Designing a minibinder against a FeoA-like protein

The target was a ferrous iron transporter FeoA-like domain-containing protein from Chromatiaceae.

Target sequence: MDQRVSTSLTLAQLPVGACAVVTRIVGGHELHRKLRGLGIRLGTELRVEHRRGSGLVVSAGNTRIALGGGIVEKLTVSRLDQPS

Starting binder, 73 residues: SEAEKELLLKLLDLANKFPGMIFKYEDPKGKPIFKLLPELDNPEVEKTPEFKEREAKARKRFEEIIEEFRKQQ

Modelled complex:
Amino acid sequence: MDQRVSTSLTLAQLPVGACAVVTRIVGGHELHRKLRGLGIRLGTELRVEHRRGSGLVVSAGNTRIALGGGIVEKLTVSRLDQPS
Amino acid sequence: SEAEKELLLKLLDLANKFPGMIFKYEDPKGKPIFKLLPELDNPEVEKTPEFKEREAKARKRFEEIIEEFRKQQ
């Protein structure tokens, strides 16, 4: 597991309960600005709270954000927690 | 809470149905703030009547879900 590049995962690939930091947002300037206004930017730490279909609910502190599959594919993350 | 989980799952179902829409729930002092935002990768698409109709449908459904949640609280 540690032999793979864990820093190049998309948010869509994380299981429920995983914690990760946003390392890349794939999109234009307007998407970056929109997500930053929602509290999601490079370096934001997220936890996956729920999955349903292709989308996710994530949390950052007291904020929860429901992201559809099209958005979760655009967020590249580095996983922070390590399963034992 | 279970009520909050149900709300978030309904919003997630909506996000899956209307690609390019983002739904946010914040509870910054026990007064939840709900936002629906279009994805703005292509401003010219956002000007089209097709996108505006989809956004209006998504917003209507979003507001119905939020109102039902608030009535139950």
């Amino acid at each position: 597991m540690d032999q793979r590049v864990s820093t190049s995962l998309t948010l869509a690939q994380l299981p429920v309960g995983a914690c990760a930091v946003v390392t890349r947002i794939v999109g234009g300037h307007e998407l970056h600005r929109k997500l930053r206004g929602l509290g999601i930017r490079l370096g934001t730490e997220l936890r996956v709270e729920h999955r349903r279909g292709s989308g996710l609910v994530v949390s950052a502190g007291n904020t929860r954000i429901a992201l559809g599959g099209g958005i979760v594919e655009k967020l590249t993350v580095s996983r922070l927690d390590q399963p034992s | 809470s279970e009520a909050e989980k149900e709300l978030l799952l309904k919003l997630l179902d909506l996000a899956n149905k209307f690609p390019g829409m983002i739904f946010k729930y914040e509870d910054p002092k026990g007064k939840p703030i709900f936002k629906l935002l279009p994805e703005l990768d292509n401003p010219e698409v956002e000007k089209t009547p097709e996108f505006k109709e989809r956004e209006a449908k998504a917003r209507k459904r979003f507001e119905e879900i939020i109102e039902e949640f608030r009535k139950q609280q």

The site comprised target strands spanning H50 to L67 and a helical surface including L31, K34, L38 and I71. The binder laid its first helix across the strands and paired its own first strand with target R64 and A66.

All structures and binding effects here were computed, not measured. Each candidate was made from, and compared with, the best design so far, called the parent.

1. The first candidate carried L12→F/E39→D. Binder L12 had rested against target R51, R52 and G55 to V57, and binder E39 against target I71. The pair was expected to reduce affinity sharply, and no reliable complex emerged. Phenylalanine may have crowded the site, though neither mutation was tested alone.

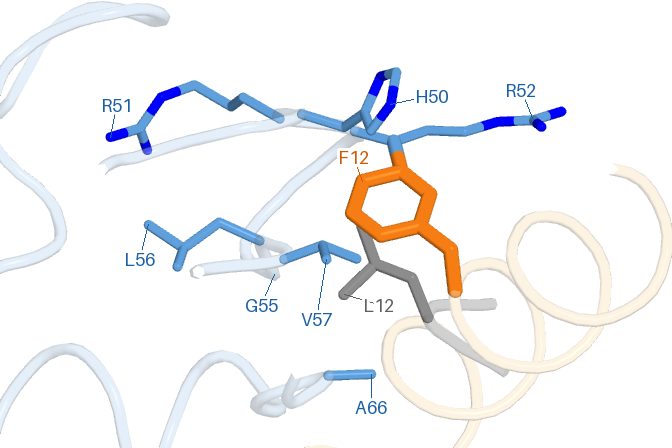
L12→F near target H50 to R52 and G55 to V57, with the old side chain gray, the new one orange and target residues blue. In every panel, a dashed line is a polar contact in that particular model; the text goes by what most predictions agree on, which may be fewer bonds.

2. F23→H changed a residue whose backbone hydrogen-bonded to target A66. It was predicted to be strongly deleterious, leaving the binding mode uncertain. Histidine offers the same backbone groups, so the hydrophobic ring probably mattered, perhaps by holding the strand in place.

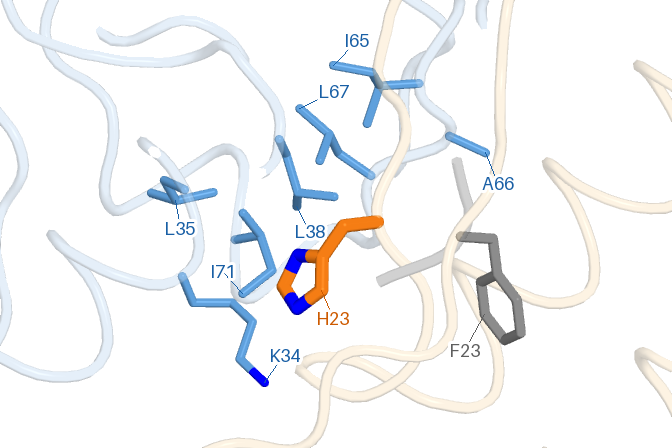
F23→H, overlaid on the parent's pose, with target L38, I65, A66 and L67.

3. In K24→Q/D27→I, the lysine had touched target L38 and T63 and hydrogen-bonded to the L38 backbone, while the aspartate grazed target N62. This combination was expected to enhance affinity and became the parent. Binder Q24 packed against target L38 and I65 and hydrogen-bonded to T63. Backbone hydrogen bonds also joined binder I27 to target N62 and binder Y25 to target T63. Better strand pairing was a plausible cause, with the credit shared.

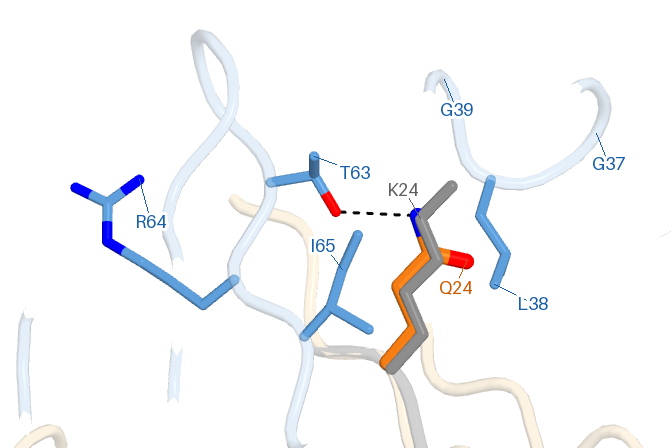
K24→Q among target L38, T63 and I65.

4. L11→E replaced a first-helix leucine that only brushed target A66. A large reduction in affinity was expected, and the complex could not be modelled with confidence. So faint a contact hardly explained this; the charge may have disturbed the binder's own hydrophobic packing.

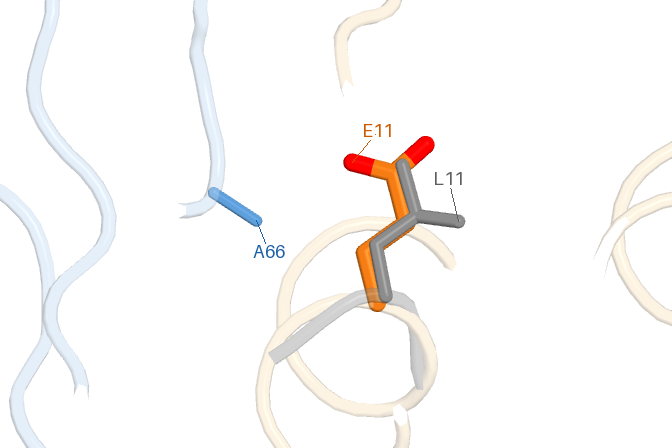
L11→E beside target A66.

5. M21→Y altered a first-strand residue in marginal contact with target A66 and G68. The prediction was neutral, and the parent stayed. Tyrosine made equally faint contact, suggesting a peripheral position, although some contacts shifted elsewhere.

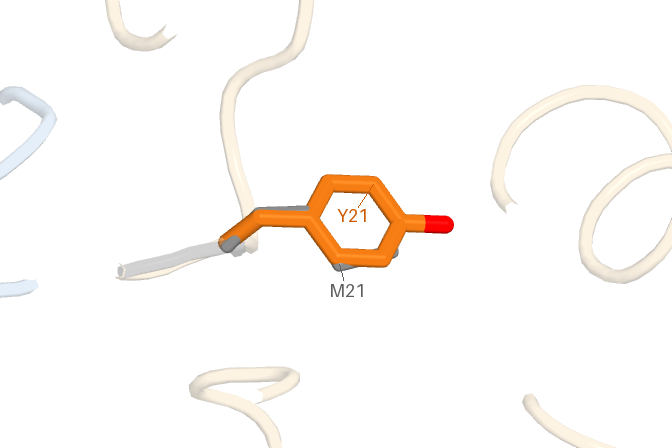
M21→Y, with no target residue close enough to draw.

6. L37→V shortened a second-strand side chain that lay against target L38. Predicted to be beneficial, it was carried forward. The valine touched both target K34 and L38, and binder E39 reached target L31. A compact, β-branched residue suits a strand and may have let this segment settle against the target helix.

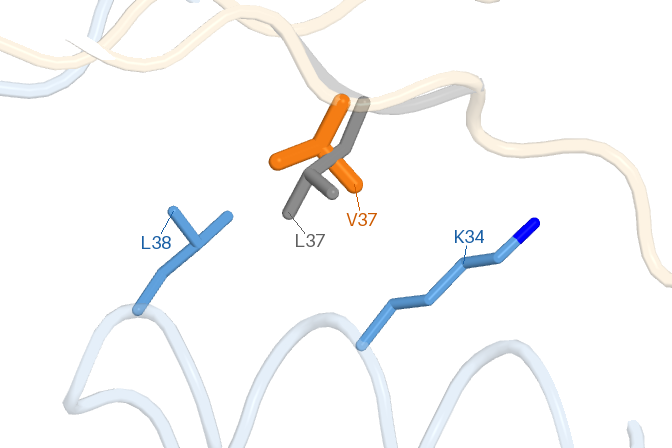
L37→V with target K34 and L38.

7. L12→T changed the leucine lying over target H50 to R52 and G55 to V57. It was expected to reduce affinity and was dropped. Threonine lost target H50, R51 and V57, and binder L8 and A15 also lost packing. New hydrogen bonds from binder N16 apparently could not make up for the thinner hydrophobic cover.

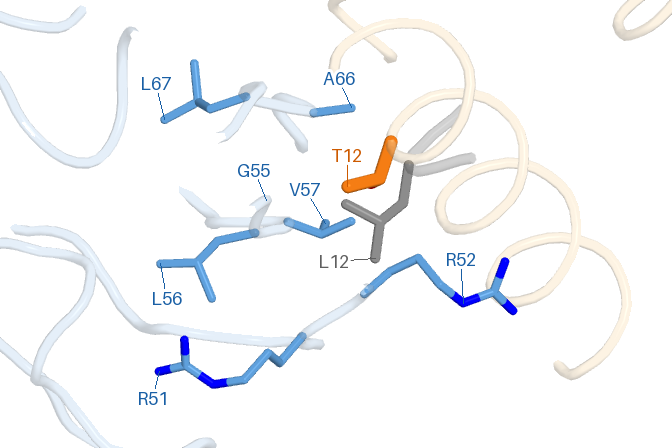
L12→T facing target R51, R52 and G55 to V57.

8. Next came I27→Y/I33→F/V37→L. Binder I27 had paired with target N62 and touched R64, binder I33 had no lasting target contact, and binder V37 met target K34 and L38. The set was predicted to be highly deleterious. Y27 kept only the backbone bond, F33 stayed clear of the target, and L37 merely grazed target K34. Undoing the beneficial valine probably contributed.

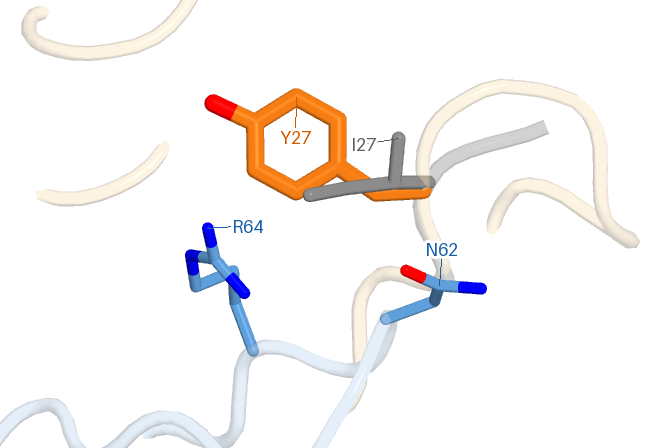
I27→Y with target N62 and R64.

9. E4→N/L40→I/D41→N affected a light touch on target R64, a backbone hydrogen bond to target K34, and hydrogen bonds to the target G28 and L31 backbones, respectively. Affinity was expected to fall steeply. None of the new residues held a contact, and bonds to target T63 disappeared too. Removing negative charge near a basic surface may have hurt, but the mutations were not separated.

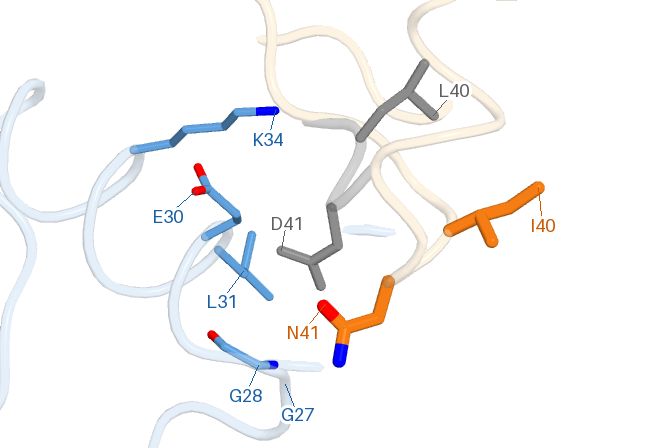
D41→N and L40→I near target G28, L31 and K34.

10. In I22→T/Q24→R/V37→I, the old residues had all shared target L38; binder I22 also touched target L67 and I71, and binder Q24 bonded to target T63. The prediction was strongly deleterious. T22 kept the same neighbours but brought a hydroxyl into a hydrophobic patch, R24 lost the T63 hydrogen bond, and I37 lost target L38. Any of these could have been costly.

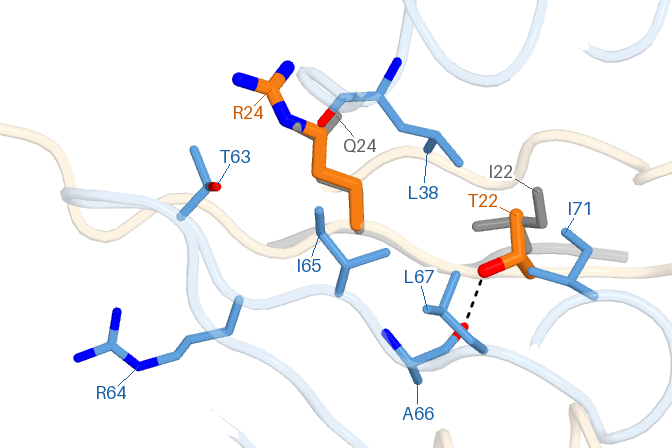
I22→T and Q24→R with target L38, T63, L67 and I71.

11. D13→I/I27→M/P38→A replaced residues that had formed, in order, a salt bridge with target R52 and backbone bonds with target N62 and K34. Together they were expected to reduce affinity greatly. A38 preserved its bond, but I13 lost contact and M27 only skimmed target N62. The missing salt bridge and looser strand end were both plausible causes.

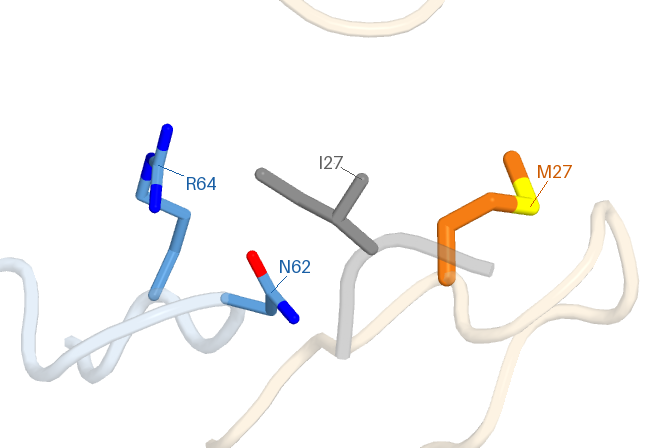
I27→M near target N62 and R64.

12. G30→Q/E39→P changed two loop residues. The glycine had no steady target partner, while the glutamate touched target L31 and I71 and formed a salt bridge with K74. This candidate was predicted to be markedly deleterious. P39 retained only target I71, and Q30 gained nothing. Besides removing the salt bridge, the mutations may have strained their loops.

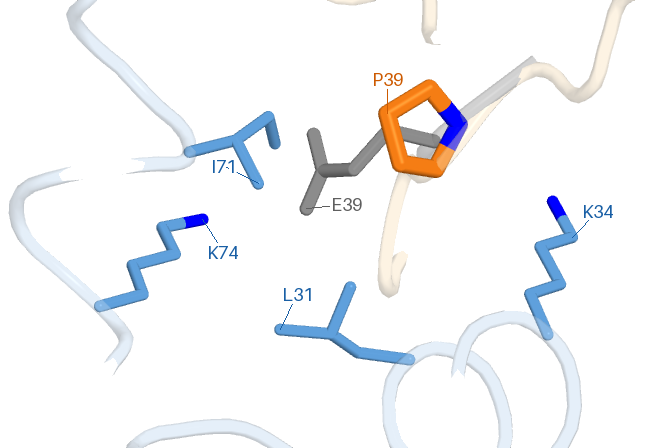
E39→P with target L31, K34, I71 and K74.

13. E39→K reversed the charge of that same glutamate beside target L31, I71 and K74. A large loss of affinity was expected. The lysine found no stable partner, and binder V37 lost target L38. Repulsion from the target's nearby lysines was a likely reason.

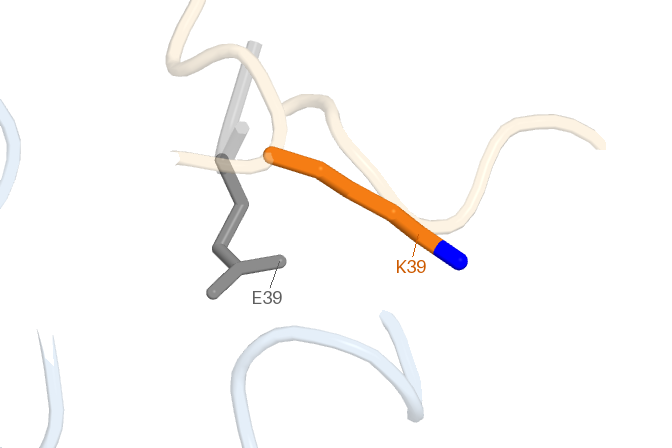
E39→K, with the old binder overlaid on the new pose and no target residue close enough to draw.

14. L40→G removed a loop side chain from a residue whose backbone bonded to target K34. The mutation was predicted to be beneficial and entered the parent. The bond survived, while binder I22 lost target I71 and binder E39 lost target L31. These contacts did not explain the gain; glycine may have relieved loop strain.

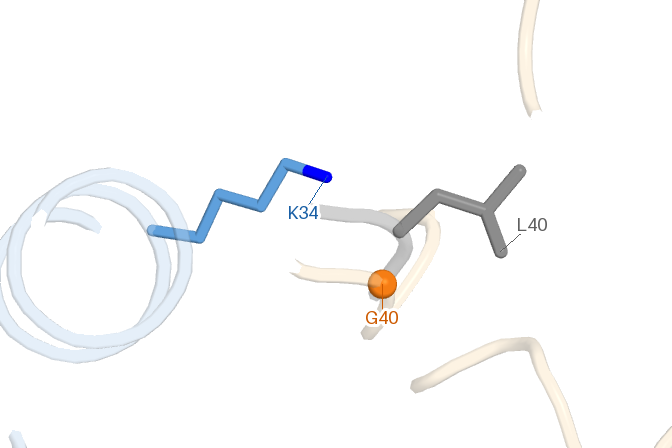
L40→G next to target K34.

15. Of the residues changed in E2→P/P28→L/E39→V, only E39 had steadily touched the target, at I71. The trio was expected to enhance affinity and was kept. V39 packed against target I71, binder I22 regained that contact, and binder E4 formed a salt bridge with target R64. P2 and L28 stayed off the interface, and the backbone bonds to target N62 and T63 were lost. Valine plausibly suited the hydrophobic I71, but its share was unknown. Position 39 evidently did not require an acid in this parent.

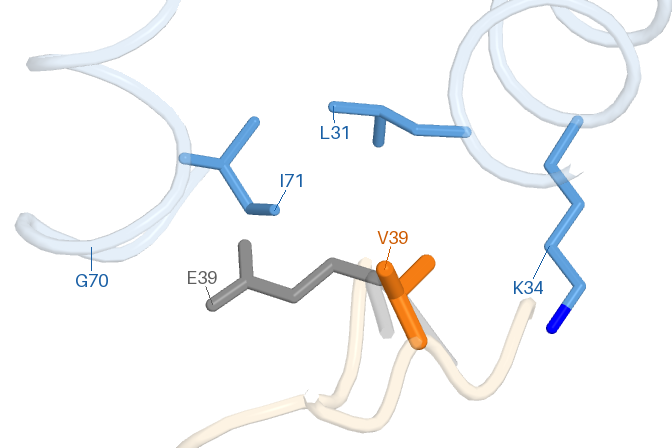
E39→V with target L31, K34 and I71.

16. In F23→W/I27→K/V37→L, binder F23 had paired with target A66, binder I27 had grazed target N62, and binder V37 had touched target K34 and L38. The changes were predicted to be severely deleterious, so the parent remained. W23 and K27 kept their predecessors' contacts, but L37 lost target K34. Binder Q24 lost its T63 hydrogen bond and I65 packing on the target, and the binder's E4 salt bridge broke. Added bulk may have shifted the strands.

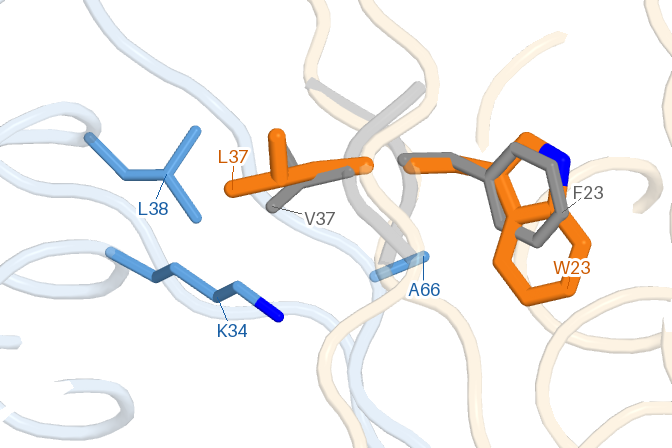
F23→W and V37→L with target K34, L38 and A66.

Candidate 15 was the best overall, carrying E2→P/K24→Q/D27→I/P28→L/L37→V/E39→V/L40→G. It had a confidently modelled interface and was expected to bind far better than the start.

Final binder: SPAEKELLLKLLDLANKFPGMIFQYEILKGKPIFKLVPVGDNPEVEKTPEFKEREAKARKRFEEIIEEFRKQQ

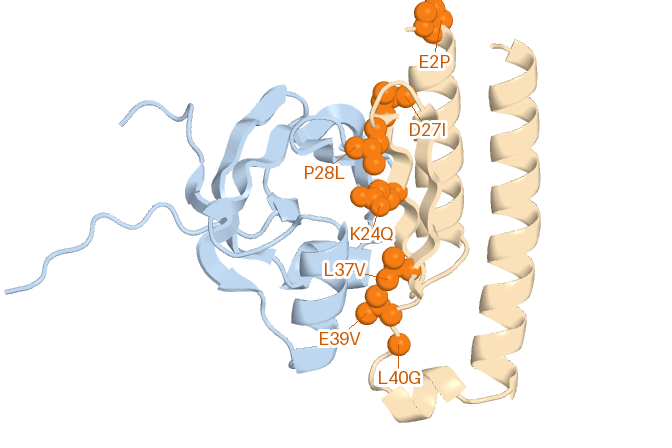
The final complex, with the target pale blue, the binder pale orange and side chains differing from the start as orange spheres.

The predictions favored a binder helix presenting leucines at 8, 9 and 12 to the target surface from H50 to V57, flanked by E4 and D13 opposite target R64 and R52. Binder positions 23 and 25 paired through their backbones with target A66 and R64. Around target L38 and I71, the favored design placed hydrophobic I22, V37 and V39, with neutral Q24 hydrogen-bonding to target T63 and glycine at 40 in the loop. The clearest things to avoid, each predicted to be deleterious alone, were glutamate at binder position 11, threonine at 12, histidine at 23 and lysine at 39. Side chains larger than valine at 37 were also disfavored, although only leucine was compared in isolation.